Mutations in a minibinder against Escherichia coli serine acetyltransferase

The starting design is a 72-residue minibinder that lays two helices across strands and loops of Escherichia coli serine acetyltransferase.

Target sequence: MHYEVIGSERPFSWRKAIVRAIKHRRVRYLFWWRIAKYLFDKGGYCRKIAGKIERFILDKYNVTVPLTVNIGKGFDISYLNSVVIGHKVTIGENCSIKPGVTIGLRGDFNDMDIVIGHNVTIGCNATILGGKVRIGNNVTIGAHALVLHDIPDDSTFITKFQSEVICSSSRT

Starting design: SHYMLFELLMMERQLRSLRMKVRQFAQYLRRKGHVSREDMRALLFLRENARNQARRVRRYRRRYERERRAHS

On binder helix 1, Gln14, Ser17 and Lys21 form hydrogen bonds, while Phe25 and Tyr28 rest against target Leu129 and Leu148, respectively. On helix 2, Phe45, Leu46 and Asn49 cover an uncharged patch that includes target Val84, Thr102 and Leu129, and charged residues meet the target loop carrying Arg106 and Asp108. All structures and changes in binding are computed predictions, with no measurement to confirm them. Each round is compared with the baseline, the best design up to that point.

Round 1. Phenylalanine in place of Asn49 is computed to be unfavorable. The asparagine sits against target Val84, and the variant cannot be placed reliably on the target. The ring may be too large for this space. The starting design remains the baseline.

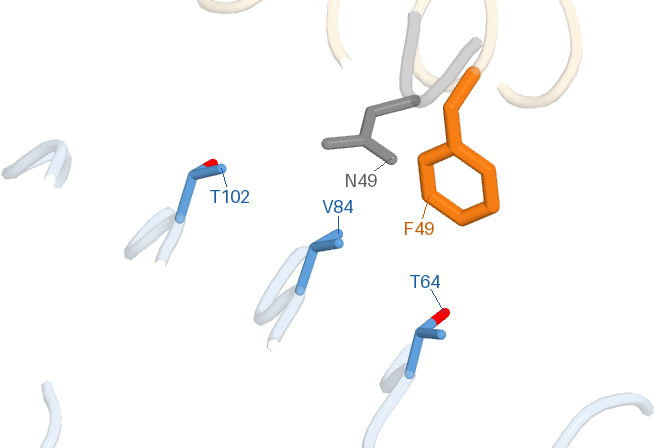
Phenylalanine (orange) in place of Asn49 (gray), overlaid on the earlier pose, with target Thr64, Val84 and Thr102 in blue. Only one of the repeated predictions is pictured each time, with dashes for its possible hydrogen bonds; only those that persist from model to model count as bonds in the text.

Round 2. Aspartate in place of Lys21 is inferior by the score and is dropped. Lysine hydrogen-bonds to target Thr127 and the backbone of Gly100, Asn125 and Ala126. The variant has no dependable pose, but a short carboxylate that cannot donate hydrogen bonds is presumably a poor partner for backbone carbonyls.

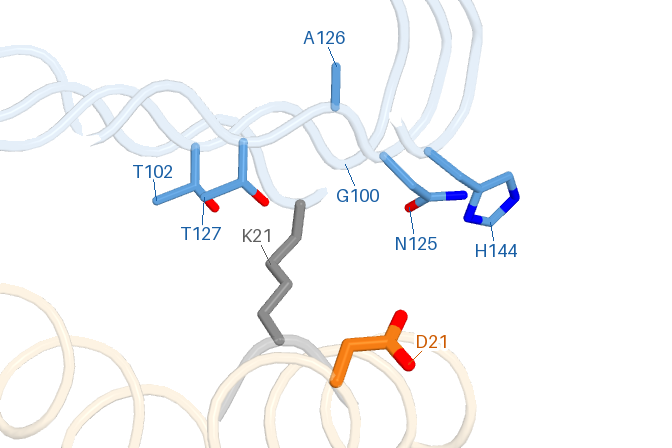
Aspartate in place of Lys21, overlaid on the earlier pose near target Gly100, Asn125, Ala126 and Thr127.

Round 3. Glutamate in place of Phe25, together with lysine in place of Glu38, is computed to be unfavorable. In the baseline, Phe25 touches target Leu129 and Glu38 lies along target Arg106 and Gly107; the new contacts are uncertain. A charge against leucine or a lysine beside arginine could each be responsible. Neither mutation is kept.

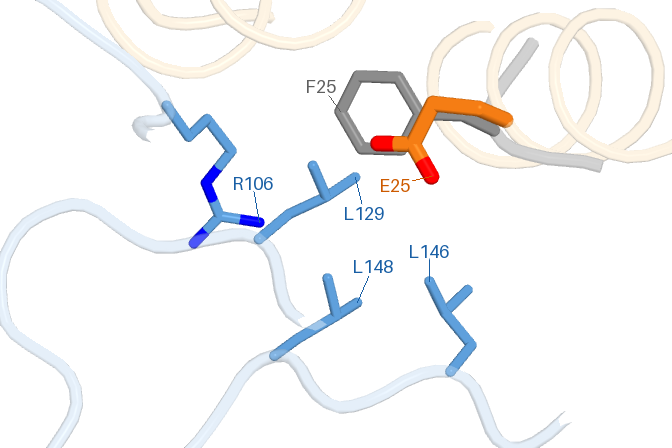
Glutamate in place of Phe25, superimposed on the earlier pose with target Leu129, Leu146 and Leu148.

Round 4. With phenylalanine in place of Leu46, the design is inferior by the score. Leucine makes a nonpolar contact with target Leu129, and a larger, rigid ring may fit less well, although the variant's placement is too uncertain to show this. Leu46 stays.

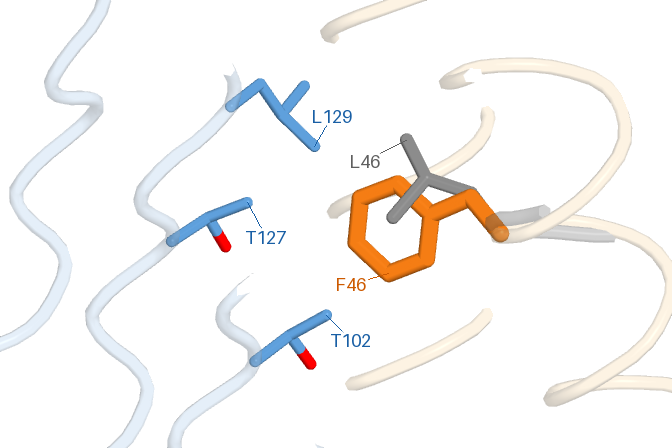
Phenylalanine in place of Leu46, overlaid on the earlier pose beside target Thr102, Thr127 and Leu129.

Round 5. Glutamate in place of Asp39 is computed to be unfavorable and is set aside. Aspartate forms a salt bridge with target Arg106, whereas no trustworthy arrangement emerges for the variant. Since the charge is conserved, the extra length is the likely difficulty.

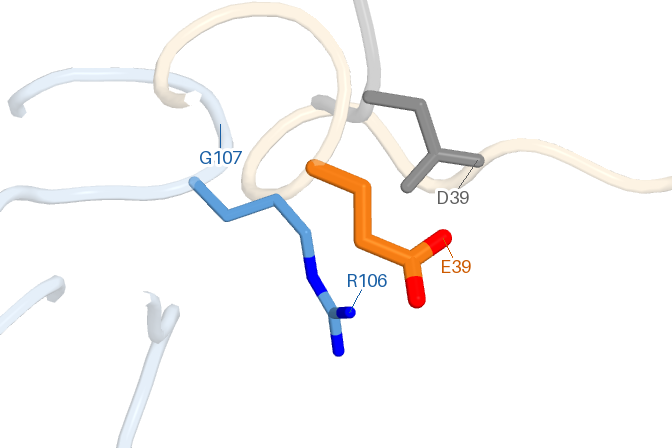
Glutamate in place of Asp39, superimposed on the earlier pose with target Arg106 and Gly107.

Round 6. Valine in place of Asn49 is superior by the score. Both residues contact target Val84, but valine offers a compact nonpolar surface that probably suits this neighbor better than an amide does. Elsewhere, binder Arg56 gains a hydrogen bond to the backbone of target Leu58, and binder Gln14 stops packing against target Asn81. Val49 enters the baseline.

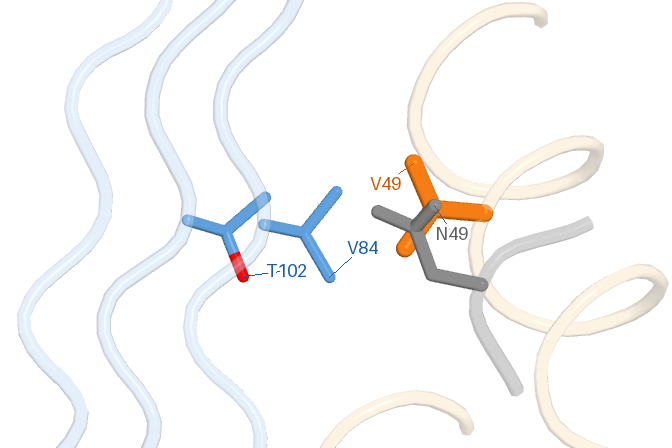
Valine in place of Asn49, with target Val84 and Thr102.

Round 7. Methionine in place of Phe25, combined with serine in place of Val49, is computed to be strongly unfavorable. Baseline Phe25 spans target Leu129 and Leu148, and Val49 meets target Val84; the variant lacks a reliable pose. Poorer nonpolar packing at either site could explain the result, and both mutations are discarded.

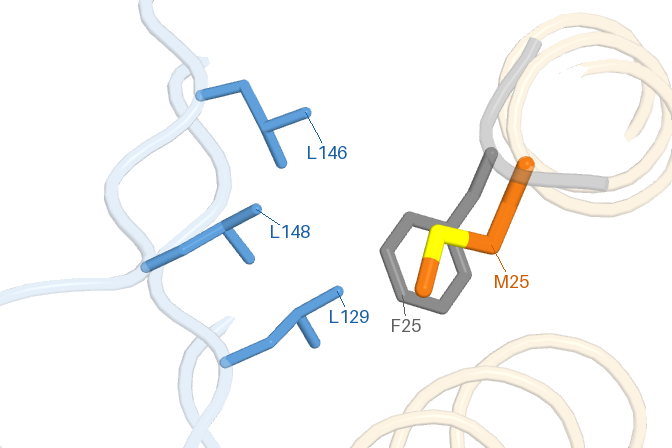
Methionine in place of Phe25, overlaid on the earlier pose near target Leu129, Leu146 and Leu148.

Round 8. Glutamate in place of Arg41 is inferior by the score. Contact with target Phe109 persists, and binder Arg37 now joins it, but the salt bridge to target Asp108 disappears. An acid may be unwelcome so near that aspartate. The baseline is unchanged.

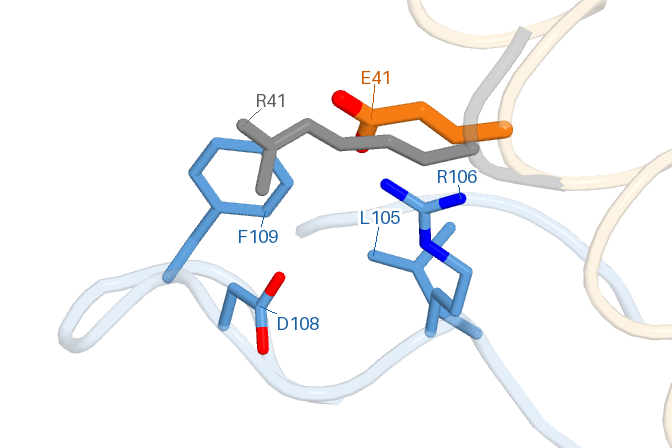
Glutamate in place of Arg41, with target Arg106, Asp108 and Phe109.

Round 9. Glutamine in place of Glu7 is computed to be about neutral. A salt bridge with target Arg25 gives way to a glancing contact with target Asn81, and binder Arg56 loses its hydrogen bond to target Leu58. Neither lost interaction seems to contribute much here. Glu7 is retained.

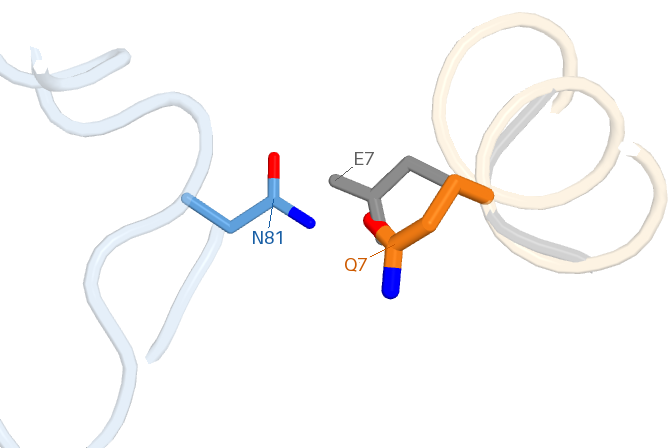
Glutamine in place of Glu7 near target Asn81, with the old binder overlaid on the new pose.

Round 10. Histidine in place of Lys21 and glycine in place of Arg41 are together computed to be favorable. Baseline Lys21 hydrogen-bonds to target Gly100, Thr102 and Thr127. Histidine keeps the Thr127 bond, adds one to the backbone of target His144, and nestles against Ala126, Thr127, His144 and Leu146. Glycine gives up the contacts with target Asp108 and Phe109 and only grazes Arg106. Binder Gln14 and Ser17 gain hydrogen bonds to target Ser82 and His144, respectively, while binder Arg56 loses its bond to target Leu58. The ring's combination of packing and hydrogen bonding is a plausible benefit, but the effects of the two mutations cannot be separated. Both are carried forward.

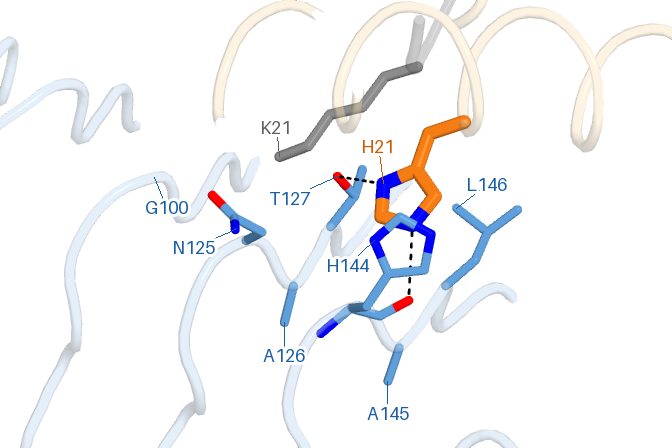
Histidine in place of Lys21, with target Ala126, Thr127, His144 and Leu146.

Round 11. Tyrosine in place of Glu7, paired with leucine in place of Val49, is far inferior by the score. Position 7 scarcely reaches target Asn81 in either design, and leucine, like valine, contacts target Val84 and Thr102. However, binder Phe45 loses target Thr102 and Gly104, and binder Leu46 loses target Thr127. Binder Ala42 gains a contact with target Leu105, while binder Glu38 approaches the like charge of target Asp111. The larger leucine may prop helix 2 away from the strands, though the tyrosine cannot be ruled out. Neither is adopted.

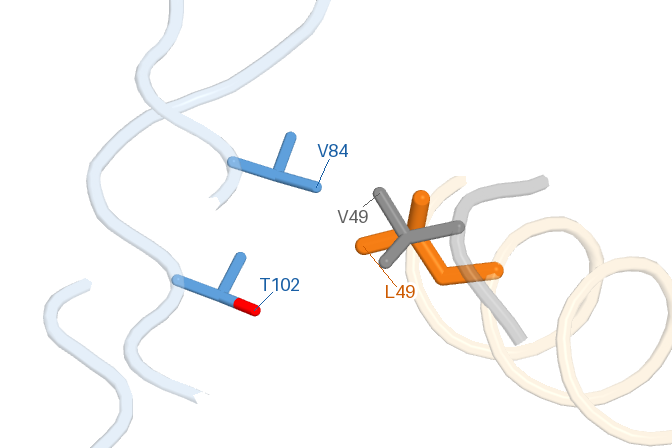
Leucine in place of Val49, with target Val84 and Thr102.

Round 12. Threonine in place of Gln14 is computed to be strongly favorable. Glutamine hydrogen-bonds to target Ser82 and touches Gly100; threonine lies against both and hydrogen-bonds to target Asn125. Binder Phe6, Glu7 and Met10 all gain contacts with target Tyr79, although binder Phe45 and Arg56 lose packing with target Val84 and Asn62, respectively. The shorter side chain may let the start of helix 1 settle onto the target. Thr14 joins the baseline.

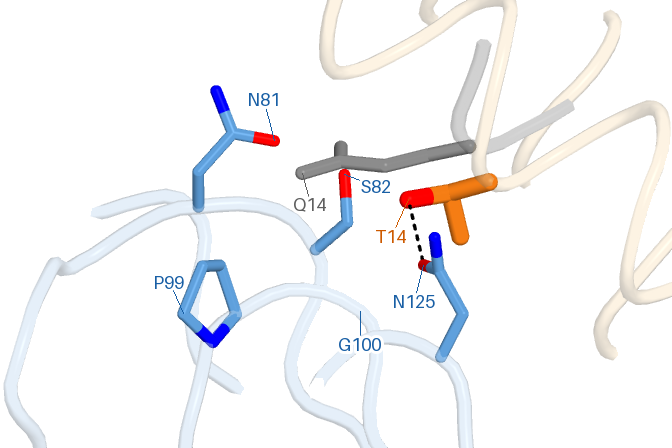
Threonine in place of Gln14, with target Ser82, Gly100 and Asn125.

Round 13. Aspartate in place of Gly41 is far inferior by the score. Glycine lightly brushes target Arg106 and Phe109, whereas aspartate finds no consistent partner. The binder shifts, its Phe6 and Glu7 leaving target Tyr79 and its Arg37 leaving target Phe109. As with glutamate here, repulsion from target Asp108 is a possible cause. Gly41 stays.

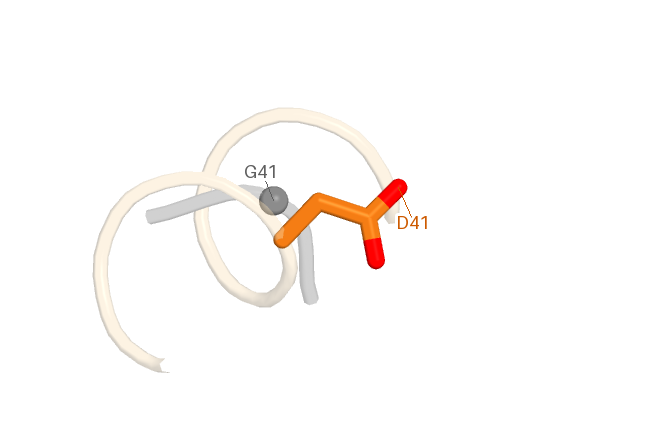
Aspartate in place of Gly41, with the old binder overlaid on the new pose and no target residue near enough to draw.

Round 14. Leucine in place of Tyr28 is roughly equivalent by the score. Contact with target Leu148 becomes marginal, suggesting that the design depends little on this ring. The baseline keeps tyrosine.

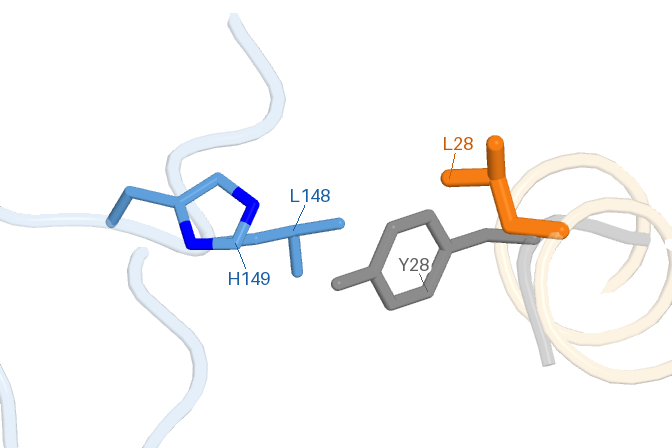
Leucine in place of Tyr28, with target Leu148 and His149.

Round 15. Phenylalanine in place of Gln53 is computed to be strongly unfavorable and is not kept. A hydrogen bond to target Ser82 becomes a simple packing contact. On the other helix, Phe6 and Glu7 lose target Tyr79, and Met10 loses target Asn81. A bulky ring against this polar loop may both leave the serine without a partner and disturb helix 1.

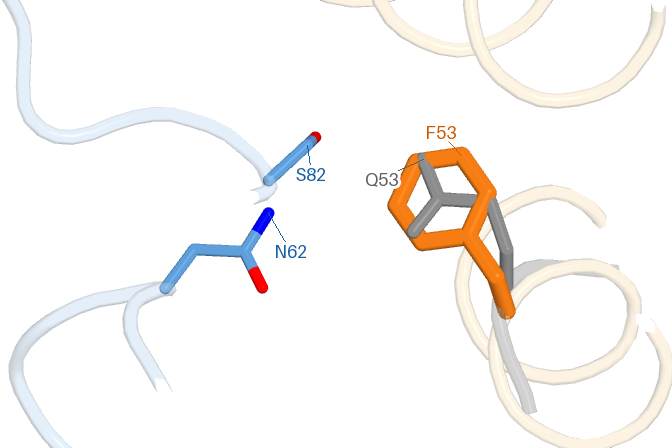
Phenylalanine in place of Gln53, with target Asn62 and Ser82.

The best design is that of round 12, which carries Thr14, His21, Gly41 and Val49. It is far superior to the start by the score, and its interface is predicted with confidence.

Final design: SHYMLFELLMMERTLRSLRMHVRQFAQYLRRKGHVSREDMGALLFLREVARNQARRVRRYRRRYERERRAHS

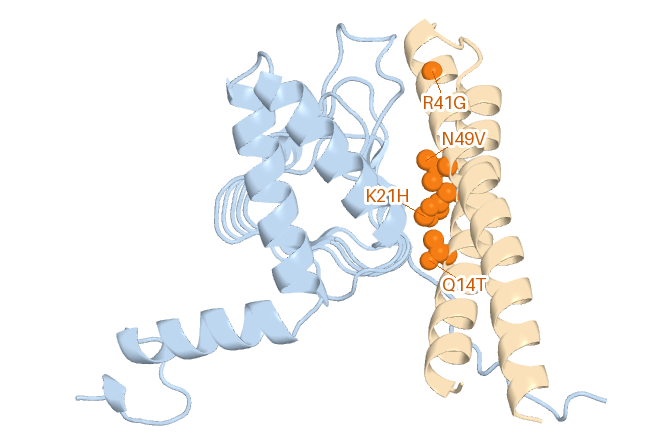
The final complex, with the target pale blue, the binder pale orange and the side chains that differ from the start as orange spheres.

The predictions favor a nonpolar center in which binder Phe25, Phe45, Leu46 and Val49 cover the target surface from Val84 through Thr102 to Leu129 and Leu148. Compact valine is preferred to asparagine or phenylalanine at position 49, and leucine to phenylalanine at 46. Around this center, they favor polar binder residues that hydrogen-bond: a small threonine at 14, glutamine at 53, and histidine at 21, the last tested only alongside Gly41. Binder Phe6, Glu7 and Met10 extend the modelled interface over target Tyr79, while position 28 tolerates leucine. The changes to avoid are acids at binder positions 21 and 41, the longer acid at 39, and bulky phenylalanine at 46, 49 or 53.